Q: The target is a polymerase beta nucleotidyltransferase domain-containing protein from unclassified Nitrospirota.

Target sequence: MLRTTRRERIKSLAEDFNLDLIILFRMESKGLSCKKNDIDIAVRCNKKECDTHWDRGLVKAMADIFNNSRIALYQINEADPFLLFEIAYDGVPIYEKTQETYAAFQAWALDKFKKAEATLKQAQAMARL

Starting binder: MNIVEELLLRLAQLGIPYLERFIERHLEKIRRDPDDPELQAEVLDEMYRVLQRHKRVAEGEQRKAIEELMEEVKRVYEKYYA

In silico complex, binder last:
Amino acid sequence: MLRTTRRERIKSLAEDFNLDLIILFRMESKGLSCKKNDIDIAVRCNKKECDTHWDRGLVKAMADIFNNSRIALYQINEADPFLLFEIAYDGVPIYEKTQETYAAFQAWALDKFKKAEATLKQAQAMARL
Amino acid sequence: MNIVEELLLRLAQLGIPYLERFIERHLEKIRRDPDDPELQAEVLDEMYRVLQRHKRVAEGEQRKAIEELMEEVKRVYEKYYA
């Protein structure tokens, strides 16, 4: 009963914020802050208009759903390819608009990572000049 | 010019094209609220994270450049915002 309620709240949240994907993951890259977040969440927005003040409202809504104020939120739309790989590697989808949304994201993220790795190696070789 | 803005521009000079959106977004935030120390610390923290991710795959002179920028980001963070 309560888990069904959380699932329904997450779905409503995704619809309200125009998200097609919500992923639980664990951030591997270390920051400088001594504060730790309990929950790392990645989201993907369907539309450009999702770029406004959605961050604060979305973080607050997630905190309410999880009853936990220590949430870090990451936009897949803005993530560098190496962060995309961290999200896709061990992430767990808690919402996807269609049954295949997460699988498509994983394939796309891996491709972006491979291309970014190749680009960085090429740039390193050119920097010798 | 704000020190965090200067560090973001140095990140841009590393020539990693897929970071353009990251840099643009954070520059916009800093320029919009230039006297917000909590925002400034957050941006430094995110810069450190992105640099750490790229350091793991970087080699040679580019790796050294990333490490040097990471140390400067860390130094500024610890001096002014820690």
């Amino acid at each position: 009963m309560l888990r069904t309620t959380r699932r329904e709240r997450i779905k409503s949240l995704a619809e309200d914020f125009n998200l097609d994907l919500i992923i639980l993951f664990r951030m591997e890259s270390k920051g400088l802050s001594c504060k730790k977040n309990d929950i790392d969440i990645a989201v993907r927005c369907n539309k450009k208009e999702c770029d406004t003040h959605w961050d604060r409202g979305l973080v607050k809504a997630m905190a309410d759903i999880f009853n936990n104020s220590r949430i870090a939120l990451y936009q897949i739309n803005e993530a560098d390819p190496f962060l995309l790989f961290e999200i896709a590697y061990d992430g767990v989808p808690i919402y996807e608009k269609t049954q295949e949304t997460y699988a498509a994201f994983q394939a796309w993220a891996l491709d972006k990572f491979k291309k970014a790795e190749a680009t960085l190696k090429q740039a390193q070789a050119m920097a010798r000049l | 010019m704000n020190i965090v803005e200067e560090l973001l521009l140095r990140l841009a000079q590393l020539g990693i094209p897929y970071l353009e959106r990251f840099i643009e977004r954070h520059l916009e935030k800093i320029r919009r609220d230039p006297d917000d120390p909590e925002l400034q610390a957050e941006v430094l923290d995110e810069m450190y994270r992105v640099l750490q991710r790229h350091k793991r795959v970087a080699e040679g002179e580019q790796r050294k450049a990333i490490e040097e920028l990471m140390e400067e980001v860390k130094r500024v963070y610890e001096k002014y915002y820690a």

A: All structures and binding outcomes here are predicted from models of the complex, not measured.

Q: Is the V57→W/Q62→N variant predicted to strengthen or weaken binding?

A: Neither; predicted binding stays about the same. Binder V57 touches target F82 and L120, whereas tryptophan reaches the aromatic cluster F82, F85 and F113. Binder N62 loses L120 and only grazes Q124, and binder R49 lets go of S29 and K30, so gains and losses may cancel.

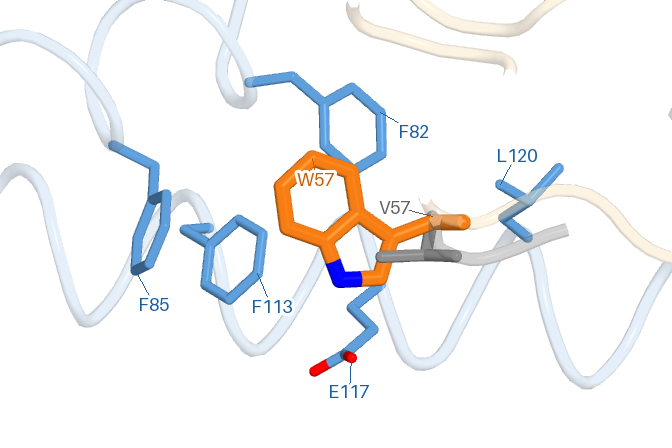
V57→W near target F82, F85 and F113, with the old side chain gray, the new one orange and target residues blue. Here and below, any dashes link polar atoms that lie close in one sampled model; the text counts only contacts that most of the models share.

Q: If built, would R32→A/D45→E/R53→K beat the current lead, still the starting binder?

A: Probably not; it is predicted to fall far short, with no reliable binding pose. Binder R32 hardly touches the target, but D45 hydrogen-bonds to the backbone of target L32 and S33, and R53 bonds to S29 and forms a salt bridge with D80. Keeping those charges may not preserve the geometry, though no single substitution can be blamed.

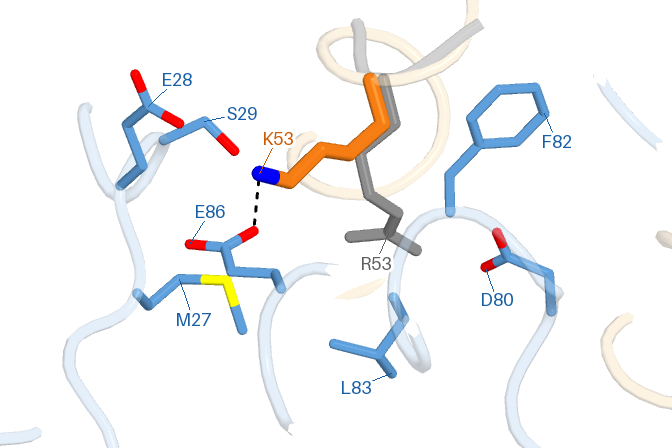
R53→K near target S29, D80, F82 and L83.

Q: How does E59→D affect the favourability of binding?

A: It is essentially unaffected in the model. This binder loop residue keeps its backbone hydrogen bond to target Q124, and adds packing there and a salt bridge to R128. Exposed salt bridges often gain little, which may apply here.

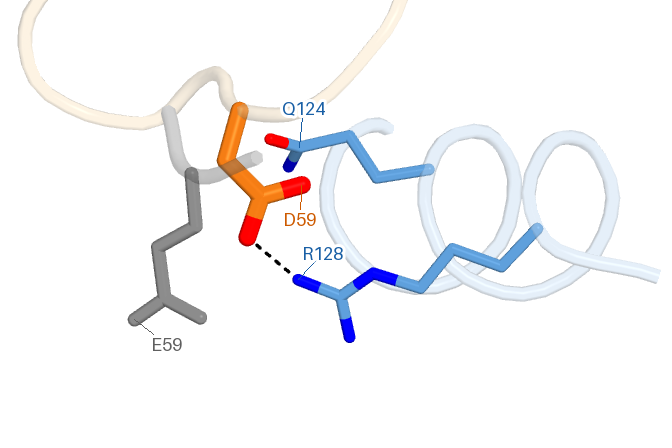
E59→D near target Q124 and R128.

Q: Might D45→E/K74→N be expected to bind more poorly?

A: Yes, poorer binding is expected, and the pose becomes uncertain. In the lead, binder D45 bonds to target L32's backbone while binder K74 rests against L32. Lengthening one side chain and shortening the other may loosen that shared hold.

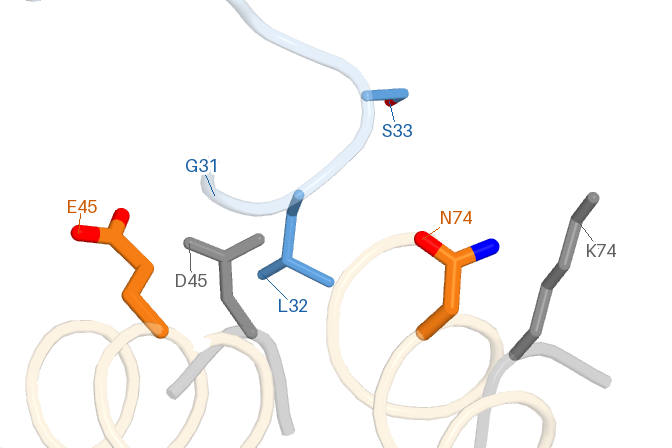
D45→E/K74→N near target G31, L32 and S33.

Q: After L19→H/R21→E/R53→P, does predicted binding go down?

A: Yes, sharply, and no dependable pose remains. Binder L19 only brushes target D80, but R21→E turns a salt bridge with target E78 into likely repulsion. Proline removes R53's polar bonds and could distort the binder's third helix.

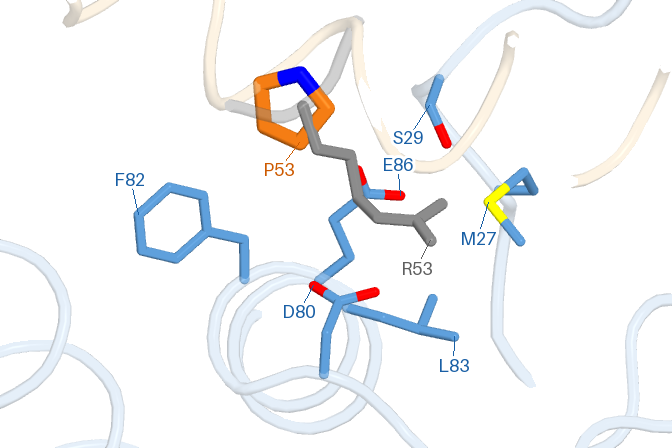
R53→P, overlaid on the earlier design's pose, near target S29, D80 and F82.

Q: Is R49→K/V57→W/Q62→N better, worse or the same as the current lead?

A: Far better, by prediction, and it becomes the lead. Binder W57 again meets target F82, F85 and F113, and N62 touches Q124. K49 lacks arginine's backbone bond to S29 but packs against K30 and G31. Since the other two substitutions were neutral as a pair, lysine makes the difference in this combination, perhaps by fitting the target loop while W57 is seated.

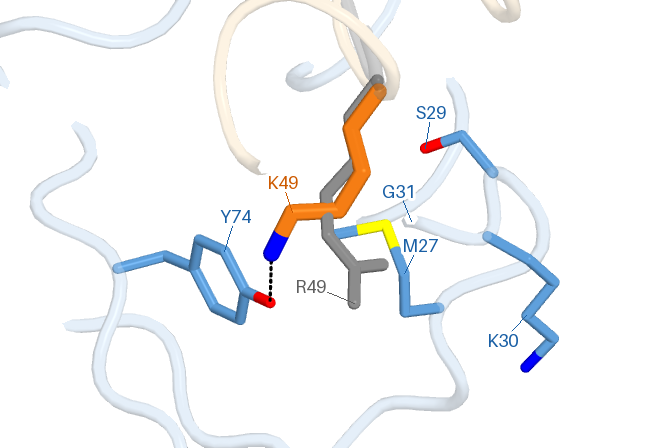
R49→K near target S29, K30, G31 and Y74.

Q: Is V50→M/K55→R predicted to strengthen or weaken binding?

A: To strengthen it, so both carry forward. At binder position 50, valine now only grazes target D80, whereas the longer methionine packs against it. Neither residue at 55 makes lasting contact. Binder E59 also gains a salt bridge to target K121, while P17 leaves T119. Methionine is the plausible contributor, but is not tested alone.

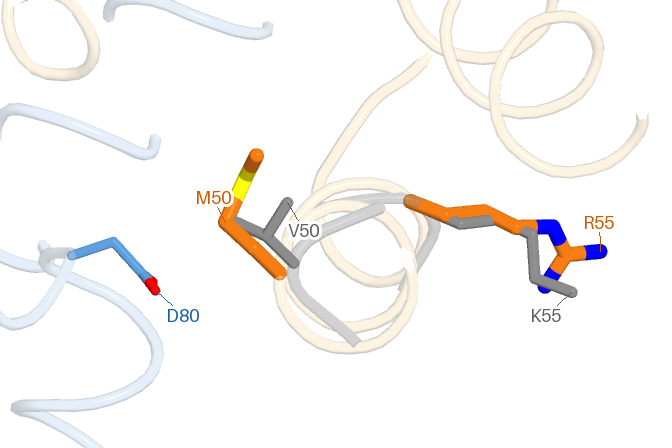
V50→M/K55→R with target D80.

Q: Would R53→S/R56→N/W57→K beat the current lead?

A: Probably not; it is predicted to be far weaker and finds no convincing pose. The binder gives up the salt bridges from R53 to target D80 and from R56 to E28, and swaps its aromatic contact with three phenylalanines for a charged side chain.

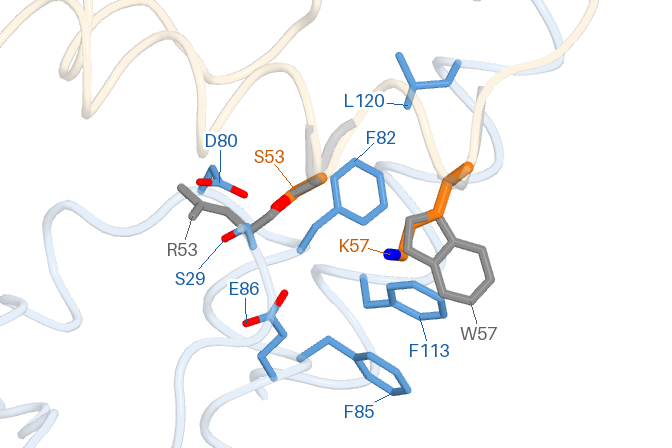
W57→K/R53→S, overlaid on the earlier design's pose, near target D80, F82, F85 and F113.

Q: How does H54→A affect the favourability of binding?

A: It goes up in the model, making this the lead. Binder H54 touches target D80, F82 and L120; alanine keeps only F82. Although a few other contacts go, the binder's I16 now reaches F82, and P17 meets A116 and T119. Removing a bulky polar ring may let that loop settle closer.

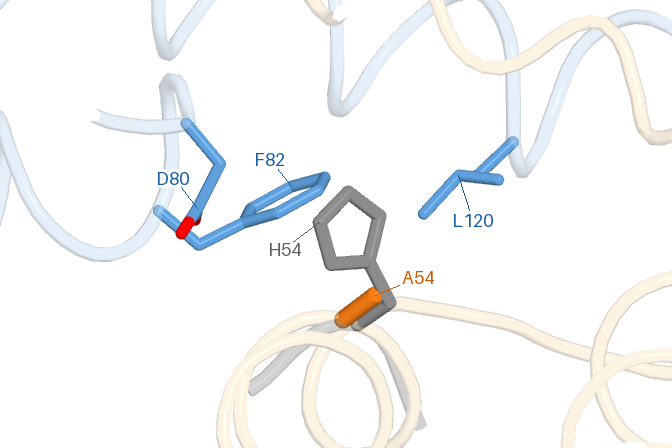
H54→A near target D80, F82 and L120.

Q: Might Q52→E/R53→K/E59→A bind more poorly?

A: Yes, much poorer binding is expected, with no trustworthy pose. Binder Q52 hydrogen-bonds to the backbone of target K30 and G31, and glutamate lacks its amide donor. Lysine may not bridge S29 and D80 as R53 does, and alanine shortens the side chain that touches K121. Their separate effects are unknown.

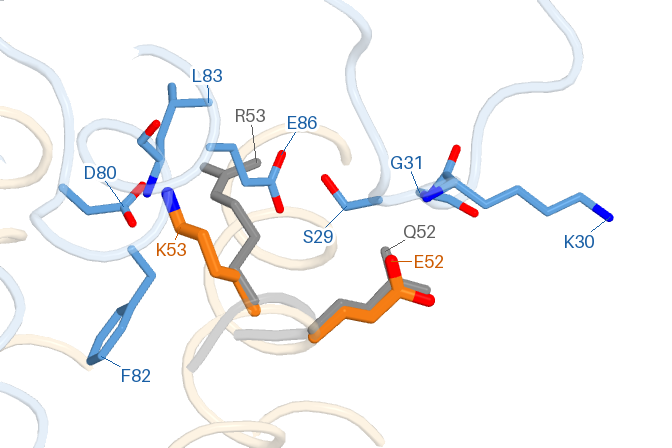
R53→K/Q52→E, overlaid on the earlier design's pose, near target S29, K30, G31 and D80.

Q: After D45→F, does predicted binding go down?

A: Yes, steeply. Phenylalanine packs against target L32 but cannot make aspartate's hydrogen bonds to the L32 and S33 backbone. This spot seems to need a polar partner more than hydrophobic bulk.

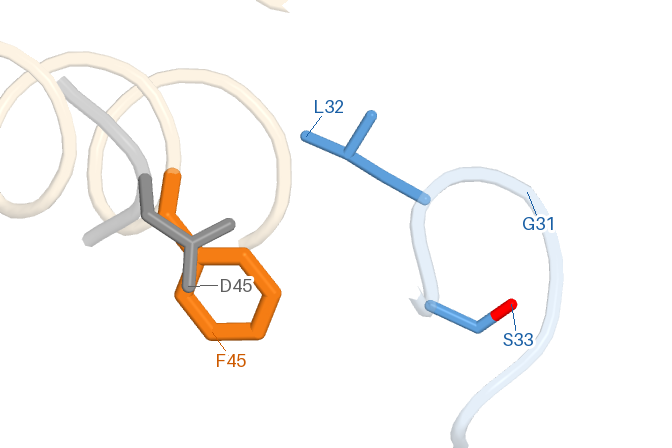
D45→F near target G31, L32 and S33.

Q: Is W57→T better, worse or the same as the current lead?

A: Far worse, by prediction. Threonine keeps target F82 and E117 and picks up L120 and K121, but loses F85 and F113. It is probably too small to fill the aromatic cluster.

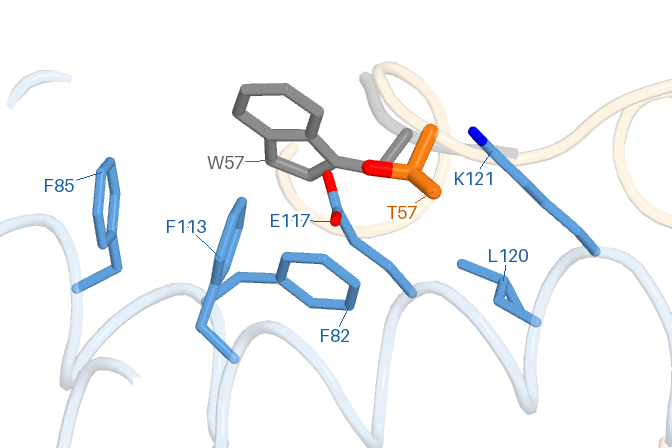
W57→T near target F82, F85, F113 and L120.

Q: Is L19→Q predicted to strengthen or weaken binding?

A: To weaken it. Binder L19 packs against target D80 in the lead, while glutamine makes no stable contact, and binder I16 slips off F82. Leucine may help hold the neighbouring loop in place.

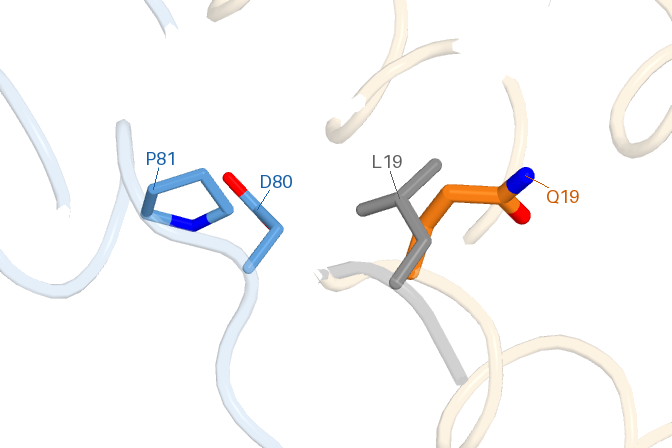
L19→Q near target D80 and P81.

Q: Would I66→F beat the current lead?

A: Probably not; it is predicted to fall short. Both side chains touch target L120, so that contact alone doesn't explain it. Binder I16 and P17 lose their hold on F82, A116 and T119, suggesting that the larger ring shifts the fit.

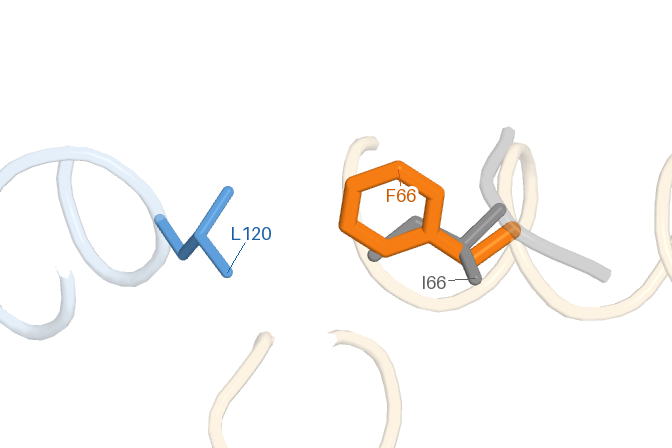
I66→F near target L120.

Q: How does K49→L/I66→S affect the favourability of binding?

A: It drops greatly in the model. Leucine still lies along target S29, K30 and G31, but cannot make the lead's hydrogen bond from K49 to target Y74. Serine loses I66's contact with L120. Either loss could matter.

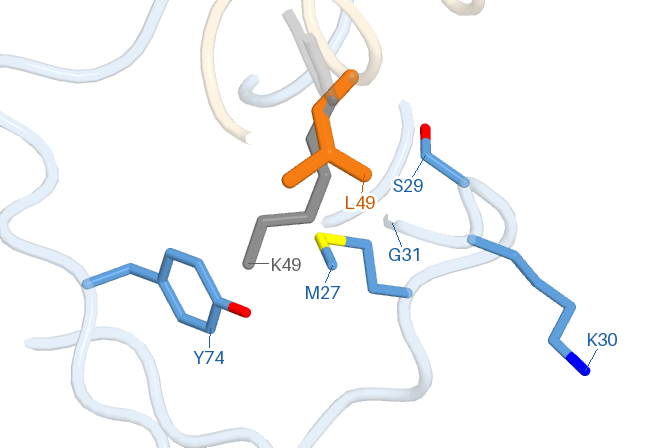
K49→L near target S29, K30, G31 and Y74.

Q: Might R25→E/E59→R bind more poorly?

A: Yes, poorer binding is expected. Binder R25 forms salt bridges with target D55 and E78, and glutamate disengages. Binder R59 still touches target K121, but now pairs like charges. Both reversals plausibly cost something.

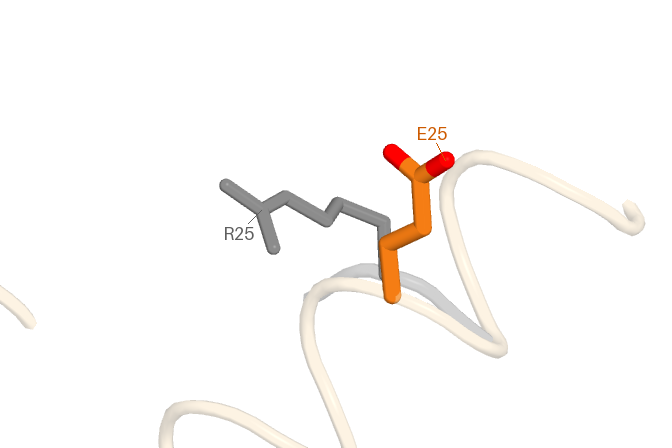
R25→E, with the old binder overlaid on the new pose and no target residue near enough to draw.

Q: After G15→L/Y48→L, does predicted binding go down?

A: Yes, by a lot. Binder L48 touches target G31 and L32 as tyrosine does, and position 15 hardly meets the target either way, so their own contacts explain little. Neighbouring I16 and P17 lose theirs, hinting that the loop needs glycine's flexibility, though losing the tyrosine ring may also count.

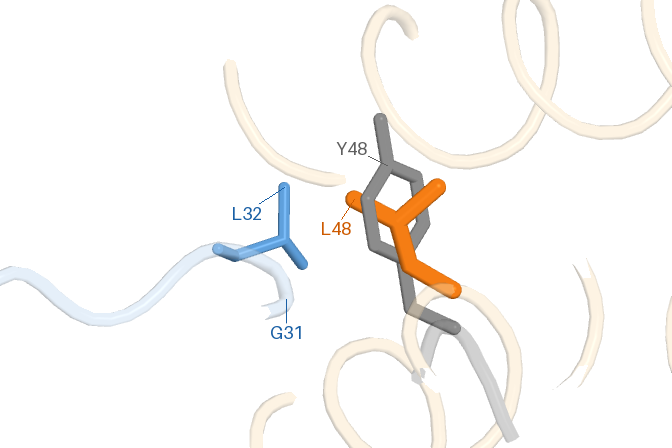
Y48→L near target G31 and L32.

Q: Which design comes out best overall?

A: The one carrying R49→K/V50→M/H54→A/K55→R/V57→W/Q62→N. It is predicted to bind far better than the start, with a confidently modelled interface.

Final sequence: MNIVEELLLRLAQLGIPYLERFIERHLEKIRRDPDDPELQAEVLDEMYKMLQRARRWAEGENRKAIEELMEEVKRVYEKYYA

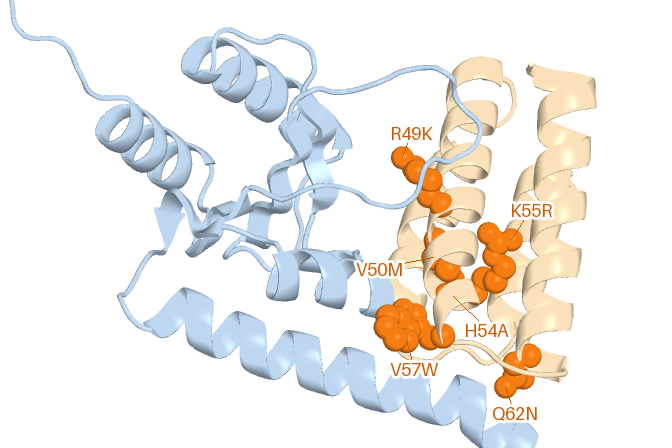
The final complex, with the target pale blue, the binder pale orange and side chains changed from the start as orange spheres.

Q: What does this target want from a binder?

A: The predictions favor a large aromatic at binder position 57 against target F82, F85 and F113, with a small alanine at 54. They favor nonpolar L19 and probably M50 beside target D80, and a medium-sized hydrophobe, I66, on L120.

Along the target's S29–S33 loop, they favor hydrogen bonding from the binder's short acidic D45 and amide Q52, with Y48 packing alongside and K49 reaching Y74. Binder R53 links S29 to D80, and R21 and R25 face acidic E78. The evidence for Y48, Q52 and these arginines comes from combined substitutions, though every variant replacing R53 loses its pose.

The predictions argue against shrinking W57, putting bulk at 45, 54 or 66, making 19 polar, or turning acidic residues toward target D55 and E78. Extra contacts alone, like the salt bridge from binder D59, need not improve predicted binding.